The target was a thioredoxin-dependent peroxiredoxin from Spiroplasma.

Its sequence: MNWKTKKYMLENSESKMLSELTGQKGLVLFFYPVANADHCAMELKAYEKKAMAINDKGYNVVGVSRDSVPEQEKFAKSCMINFSLISDSDLTLHNEFKVITSTEPAEEDRSTFILDNNLNVLHELRSVDTSSHIDEVIMKL

The starting nanobody, numbered sequentially along the chain: QVQLVESGGALVQPGGSLRLSCAASGFTFSRYNMRWYRQAPGKEREWVAGMWYDGSLTSYEDSVKGRFTISRDDARNTVYLQMNSLKPEDTAVYYCNVYVFRYYWGQGTQVTVSS

Predicted starting complex, target first:
Amino acid sequence: MNWKTKKYMLENSESKMLSELTGQKGLVLFFYPVANADHCAMELKAYEKKAMAINDKGYNVVGVSRDSVPEQEKFAKSCMINFSLISDSDLTLHNEFKVITSTEPAEEDRSTFILDNNLNVLHELRSVDTSSHIDEVIMKL
Amino acid sequence: QVQLVESGGALVQPGGSLRLSCAASGFTFSRYNMRWYRQAPGKEREWVAGMWYDGSLTSYEDSVKGRFTISRDDARNTVYLQMNSLKPEDTAVYYCNVYVFRYYWGQGTQVTVSS
């Protein structure tokens, strides 16, 4: 499976497979449309506030957008984010998780996926709001 | 392998000052962001201050701005929290924190602000 064995560039310029970013039980993988936008900053900050609770349940949090590595680093810095941000500039993850809409113009759907340690999707939350869906994510962990 | 050891917590009167230290080992200290959290009795652990790895950015929770200062000494692998004008509401166990693909925590150091 190409997307499961591919190495992705992170905001800190390291390259990692998704399996290297999981917690003991799995991974919370969330897609945001664009780095440095106010609604996306709200989402990242809300995830950072809840990251300890998510980690206590055995999951790591990782954010994904198509923005470049420098833009992701700038975004992480401005929001003081500790968790990893993936630069999915070739849209491998976006296409695999089908988070680009079929509308005109095509848009990136704000979506969150809960994966197990084998990267199987346990839950998916599509078209989510920035503030309220994180509690639903925690309930499903 | 990653270890964080906090120290400097004490009992202090309101208006007093303390400096907390966090000695780090098991990772390349100069390449990772450092943060301070605190947990008051009966409350969830909350973020207090953070510092970008290169020292270019610091950030603080609103209630401590102007009173607390985070700093780091890469030669000693140590992050500090200077706490001035302490209030009873600052009473908590203080933890330092680093993310190296997982969150790592120290054991904490108790700060008590009481007359």

Every structure and binding effect I describe came from computation, not from measurement.

The first design changed leucine 57 to serine in CDR2 and phenylalanine 101 to histidine in CDR3. What that did to predicted binding was weaken it severely. Leu57 had rested against the target's Lys77 and Met80, while Phe101 had nestled among the target's Leu10, Glu14, Lys16 and Leu21. Both replacements were more polar, so hydrophobic contact was plausibly lost, but the variant could not be placed reliably. The starting nanobody remained the current lead.

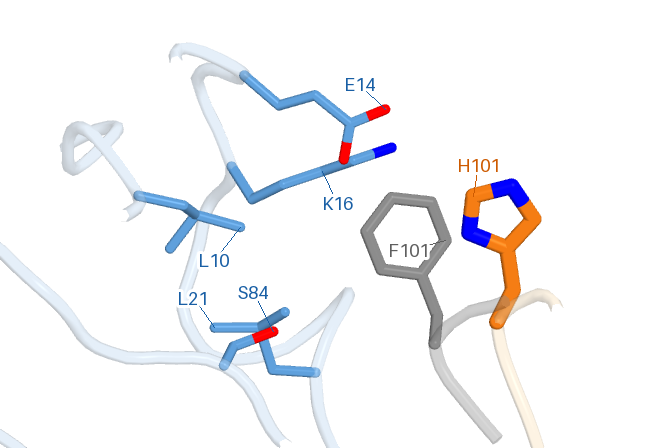
Phenylalanine 101 to histidine near the target's Leu10, Glu14, Lys16 and Leu21, with the old side chain gray, the new one orange and target residues blue. Each close-up shows one of several predicted models, with close polar atoms joined by dashes; the discussion ignores those that don't recur across predictions.

At the same positions came leucine 57 to glycine and phenylalanine 101 to proline. These mutations badly compromised predicted affinity, and no dependable complex emerged. Glycine has no side chain to pack, and proline lacks both the aromatic ring and the backbone NH. That may have mattered, since Phe101's backbone had hydrogen-bonded to the target's Asn60.

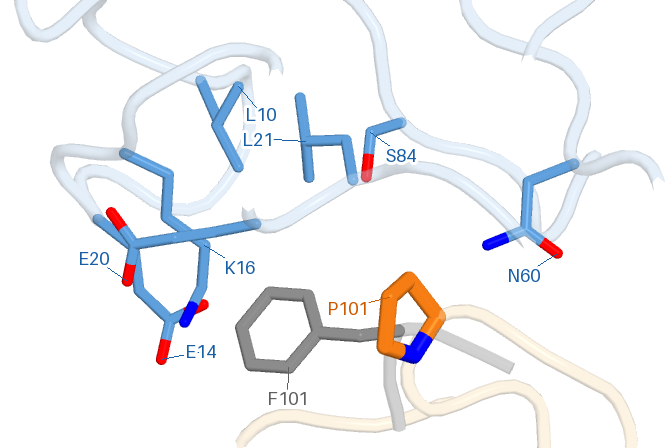
Phenylalanine 101 to proline near the target's Leu10, Lys16, Leu21 and Asn60.

Against the target, glycine 50 to arginine in CDR2, with tyrosine 103 to isoleucine in CDR3, made for a better predicted binder. Tyr103 had lain on Ala51 and Asn55 of a target helix. Ile103 instead met Met52, a natural partner for an aliphatic side chain, and its backbone hydrogen-bonded to Asn55. Arg50, like the glycine, only grazed the target's Met80.

Elsewhere, the binder's Arg31 and Tyr32 engaged the target's Asn12 and Glu14, while its Arg35 and Arg45 lost packing. With so much shifting, I couldn't credit either mutation alone. Both went forward in the new lead.

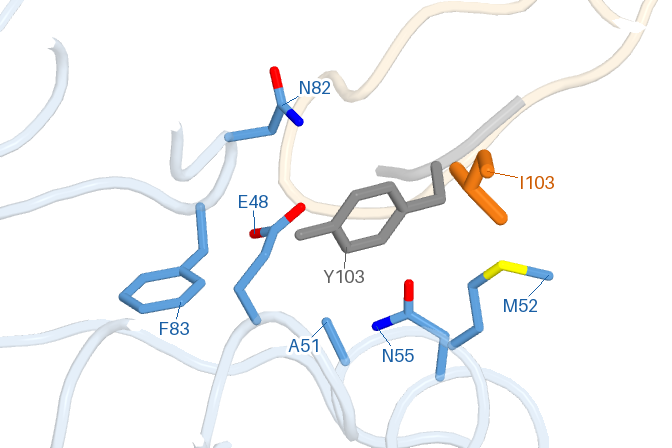
Tyrosine 103 to isoleucine near the target's Ala51, Met52 and Asn55.

Next, arginine 50 went back to glycine, along with serine 56 to threonine in CDR2. The effect on modelled binding was to weaken it. Thr56 kept the serine's hydrogen bond to the target's Lys77, and Gly50 made no lasting contact. Some packing appeared on the target's Met52 and Asn82, but the binder's Arg31 and Tyr32 let go of Asn12 and Glu14. Perhaps a side chain at 50 helped set the docking angle, though the threonine could also have contributed. The lead stood.

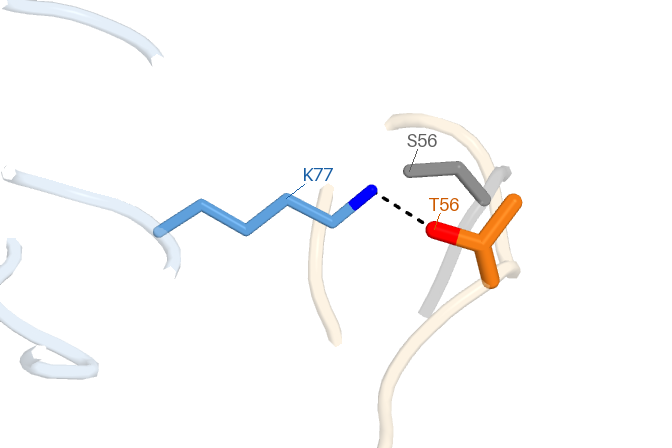
Serine 56 to threonine beside the target's Lys77.

The isoleucine 103 to threonine mutation, on its own, sharply compromised predicted affinity. Ile103's contacts with the target's Met52 and Asn55 gave way to an uncertain binding mode. Threonine is branched like isoleucine, but smaller and polar, so I inferred that this helix needed more nonpolar surface than threonine offered.

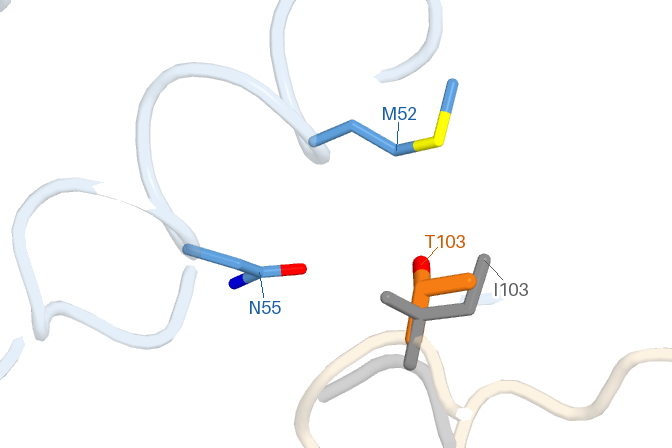
Isoleucine 103 to threonine near the target's Met52 and Asn55.

Serine 56 to tyrosine, combined with isoleucine 103 to glutamate, made for a much worse binder in the prediction, with no trustworthy structure. A large ring replaced the small hydrogen-bond partner of the target's Lys77, and a charge replaced the hydrocarbon against its Met52. Either could have been responsible.

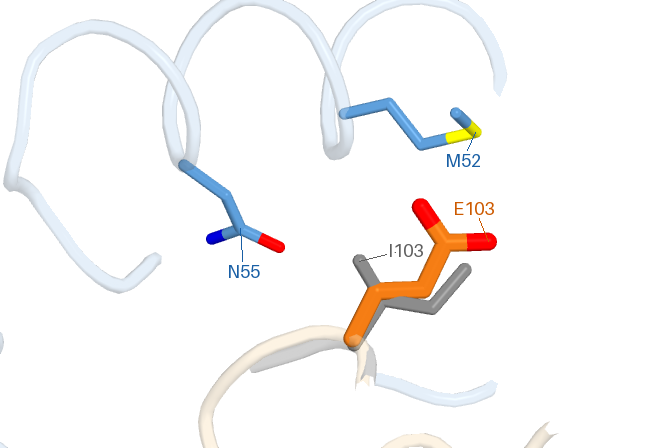
Isoleucine 103 to glutamate, overlaid on the earlier design's pose, near the target's Met52 and Asn55.

What arginine 31 to histidine in CDR1 and aspartate 54 to tryptophan in CDR2 did to computed binding was weaken it greatly. Arg31 had hydrogen-bonded to the target's Asn12 and leaned on Glu14, where a shorter, mostly neutral histidine might fit poorly. Asp54 had formed a salt bridge with the target's Lys77, though it also sat near the like-charged Glu73. Tryptophan removed that charge and added considerable bulk. The model found no convincing placement, so the cause stayed open.

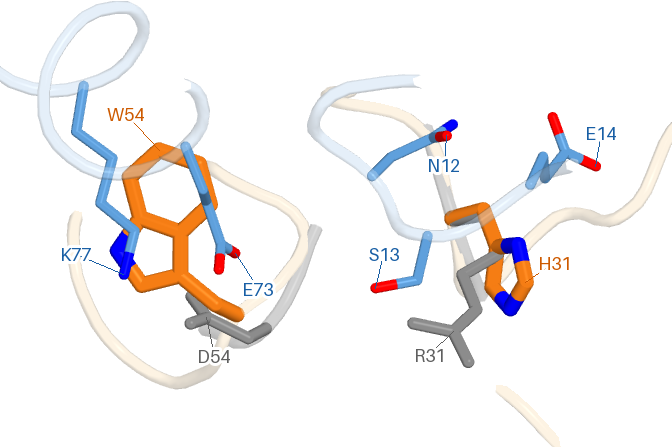
Arginine 31 to histidine and aspartate 54 to tryptophan, overlaid on the earlier design's pose, near the target's Asn12, Glu14, Glu73 and Lys77.

Within CDR1, the tyrosine 32 to histidine and asparagine 33 to threonine mutations heavily compromised expected affinity. Tyr32 had both packed against and hydrogen-bonded to the target's Glu14, and Asn33 had hydrogen-bonded to its Asn82. The replacements could still form hydrogen bonds, but perhaps lacked the reach; the complex was too uncertain to tell.

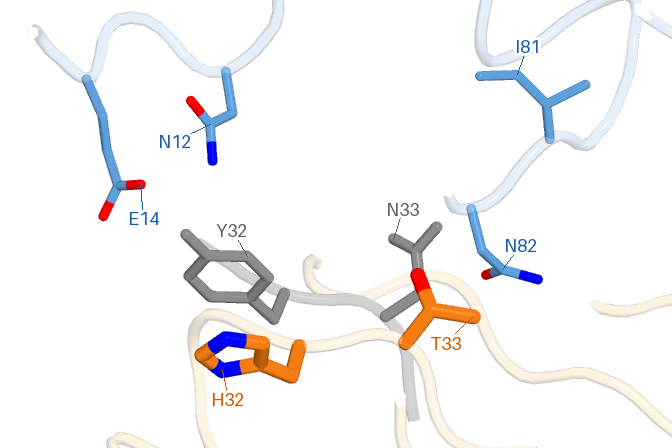
Tyrosine 32 to histidine and asparagine 33 to threonine near the target's Asn12, Glu14, Ile81 and Asn82.

Threonine 28 to tryptophan in CDR1, with isoleucine 103 to valine, made for a far poorer predicted binder that could not be docked with confidence. Thr28 had only brushed the target's Glu14, and tryptophan may have crowded that edge. Valine, one carbon smaller than isoleucine, may have fallen short of the target's Met52. This design couldn't separate those possibilities.

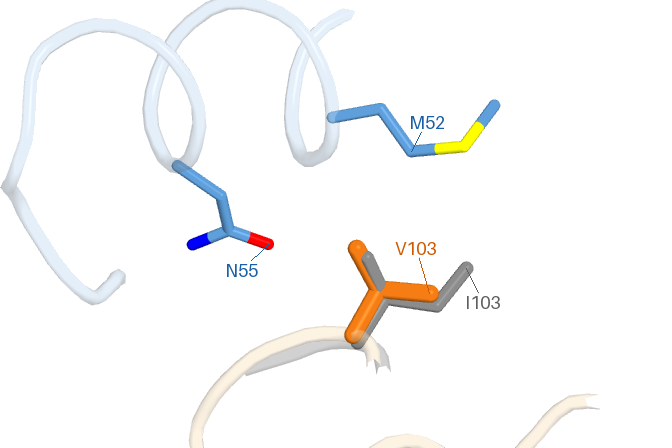
Isoleucine 103 to valine near the target's Met52 and Asn55.

Then came asparagine 33 to tyrosine and phenylalanine 101 to asparagine. What they did to modelled binding was weaken it drastically, leaving the geometry unresolved. The first replaced the small amide that bonded to the target's Asn82 with a bulky ring. The second put a polar amide where a ring had covered the target's Leu10, Lys16 and Leu21, probably a poor match for those leucines.

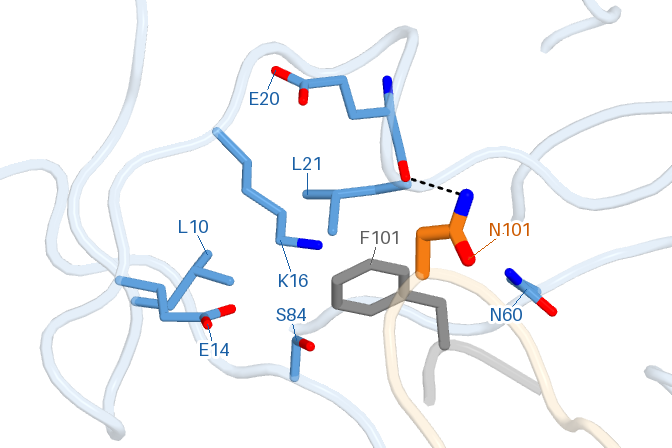
Phenylalanine 101 to asparagine near the target's Leu10, Lys16, Leu21 and Asn60.

In CDR2, the tyrosine 53 to leucine and serine 56 to alanine mutations deeply compromised predicted affinity. Tyr53 had rested on the target's Asn12 and hydrogen-bonded to Glu73, while Ser56 had bonded to Lys77. No reliable complex was available, but each mutation removed a hydroxyl facing a charged residue, which was a plausible cost.

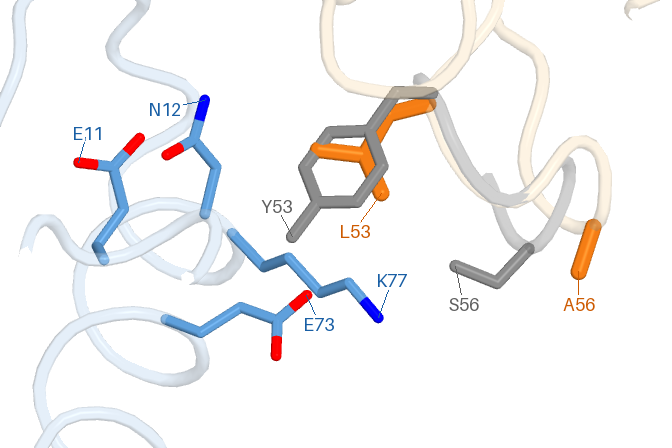
Tyrosine 53 to leucine and serine 56 to alanine, overlaid on the earlier design's pose, near the target's Asn12, Glu73 and Lys77.

Against the target, phenylalanine 101 to histidine with isoleucine 103 to phenylalanine made for a much worse computed binder. This time there was a structure to read. His101 kept the target's Leu21 and the backbone bond to Asn60, but lost Leu10 and Lys16. Phe103 spread over the target's Ala51, Met52 and Asn55, yet lost its backbone bond to Asn55. Elsewhere, the binder's Tyr99 left Ala51, and Arg50 gained a bond to the target's Met80 backbone. Histidine seemed to cover the leucine patch less well, though both mutations may have hurt.

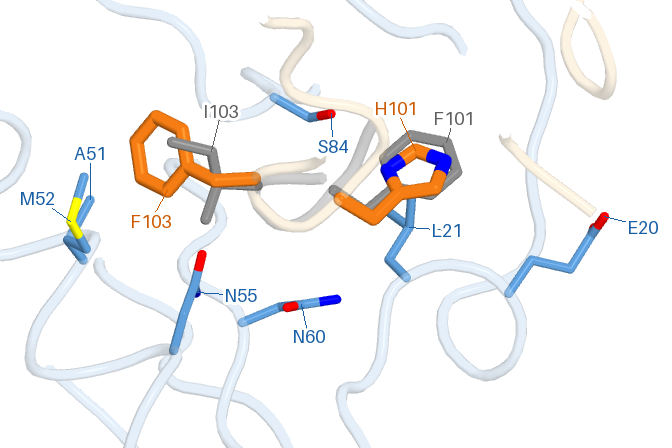
Phenylalanine 101 to histidine and isoleucine 103 to phenylalanine near the target's Leu21, Ala51, Met52, Asn55 and Asn60.

What arginine 50 to phenylalanine did to predicted binding was strengthen it. Where arginine had hardly reached the target's Met80, the ring now packed against it, and aromatic rings pair well with methionine's sulfur. The binder's Arg35, Trp52 and Leu57 also gained packing, on Asn82, Glu73 and Lys77 respectively. Its Tyr53 lost the hydrogen bond to Glu73, and Asp54 lost the salt bridge to Lys77, so improved packing apparently outweighed those polar links. This single mutation gave the new lead.

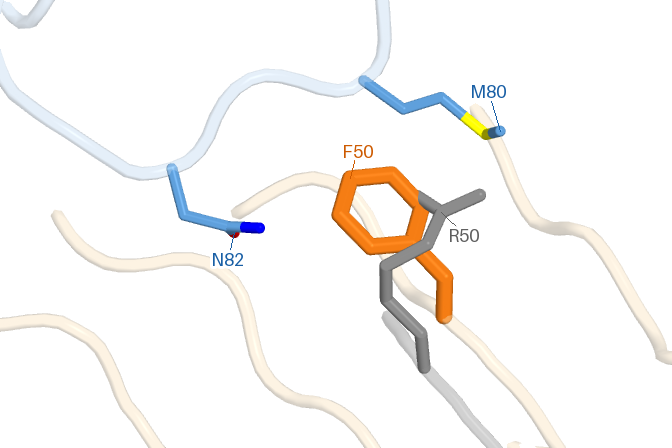
Arginine 50 to phenylalanine near the target's Met80 and Asn82.

On that background, the CDR1 mutations arginine 31 to lysine and arginine 35 to glutamine boosted predicted affinity. Lys31 preserved the hydrogen bonds with the target's Asn12 and packed on Glu14, which the arginine had no longer been doing. Gln35 gave up a salt bridge with the target's Glu48 and scarcely met Asn82, while the binder's Tyr53 regained its bond to Glu73. That salt bridge was evidently dispensable here, though I couldn't say which mutation brought the gain. Both joined the current lead.

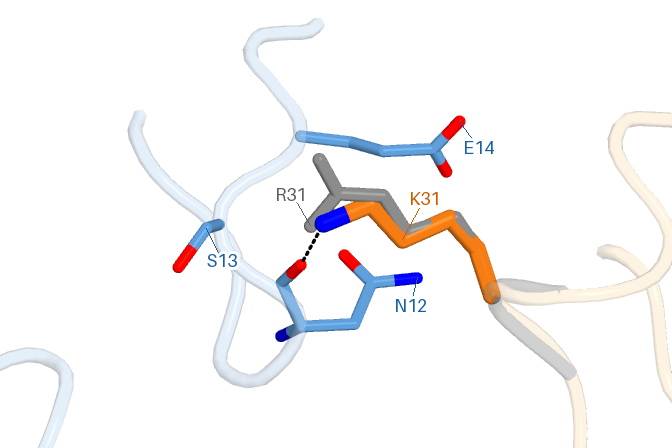
Arginine 31 to lysine near the target's Asn12, Ser13 and Glu14.

Arginine 102 to histidine, in CDR3, made for an essentially unchanged binder in the prediction. Both side chains lay against the target's Asn55, and histidine added a hydrogen bond to it. The binder's Tyr99 traded the target's Phe83 for Glu48, and Ile103 picked up Ala51. The extra contacts brought no clear benefit, so the lead kept its arginine.

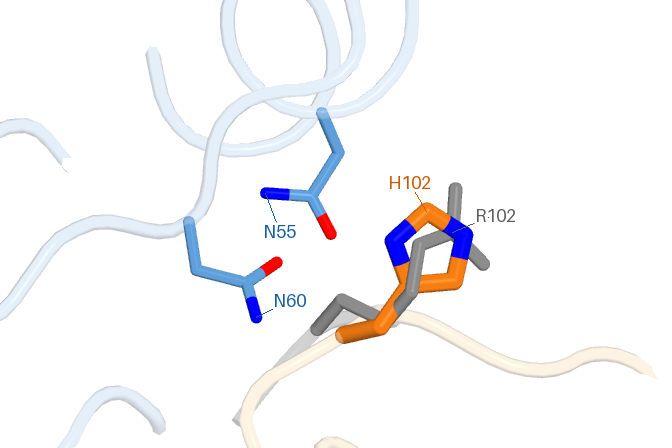
Arginine 102 to histidine near the target's Asn55 and Asn60.

What phenylalanine 50 to glycine and isoleucine 103 to phenylalanine did to expected binding was weaken it greatly. Gly50 made only glancing contact with the target's Met80. Phe103 touched the target's Ala51, Asn55 and Asn82, but lost Met52 and the backbone bond to Asn55. The binder's Lys31 also came away from Asn12 and Glu14. New contacts from its Asp54, Leu57 and Tyr99, including the restored salt bridge to Lys77, did not compensate. The lead was unchanged.

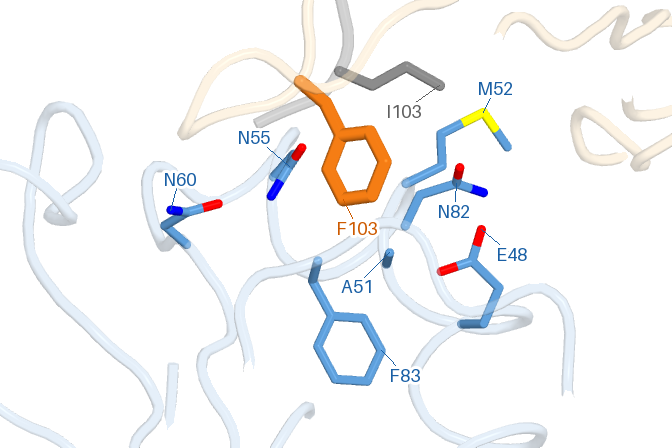
Isoleucine 103 to phenylalanine near the target's Ala51, Met52, Asn55 and Asn82.

The best design overall therefore carried arginine 31 to lysine, arginine 35 to glutamine, glycine 50 to phenylalanine and tyrosine 103 to isoleucine. It was predicted to bind far better than the start, with a confidently modelled interface.

Its sequence: QVQLVESGGALVQPGGSLRLSCAASGFTFSKYNMQWYRQAPGKEREWVAFMWYDGSLTSYEDSVKGRFTISRDDARNTVYLQMNSLKPEDTAVYYCNVYVFRIYWGQGTQVTVSS

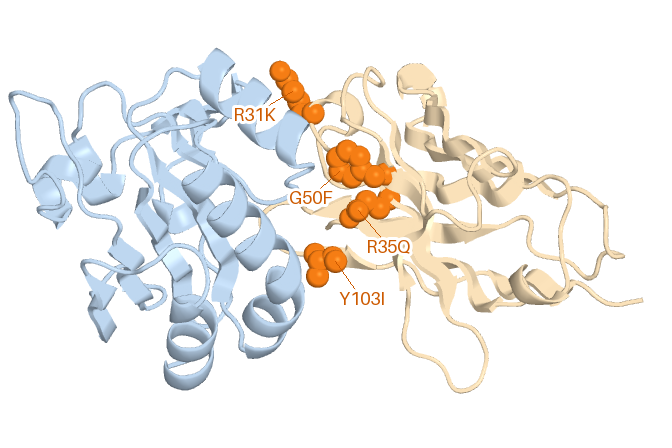
The whole final complex, with the target pale blue, the binder pale orange and the side chains that differ from the start as orange spheres.

So what did this target want? The predictions favored well-fitted hydrophobic side chains: Phe50 on the target's Met80, Phe101 on its Leu10, Lys16 and Leu21, and Ile103 on its Met52, with backbone bonds from 101 and 103 to Asn60 and Asn55. The binder's Trp52, Tyr99 and Trp105 added packing but were never varied, and Leu57 rested on the target's Lys77.

Around these, the predictions favored polar partners: Lys31 and Tyr32 for the target's Asn12 and Glu14, Asn33 for Asn82, Tyr53 for Glu73, and Ser56 for Lys77. Position 102 accepted arginine or histidine, and the salt bridges from 35 and 54 were expendable.

They argued against small or polar replacements for Phe101 and Ile103, phenylalanine at 103, a return to glycine at 50, and large new rings at 28, 33, 54 or 56. Most of those warnings came from paired mutations, so the firmest predicted lessons were the isolated ones: phenylalanine over arginine at 50, and isoleucine over threonine at 103.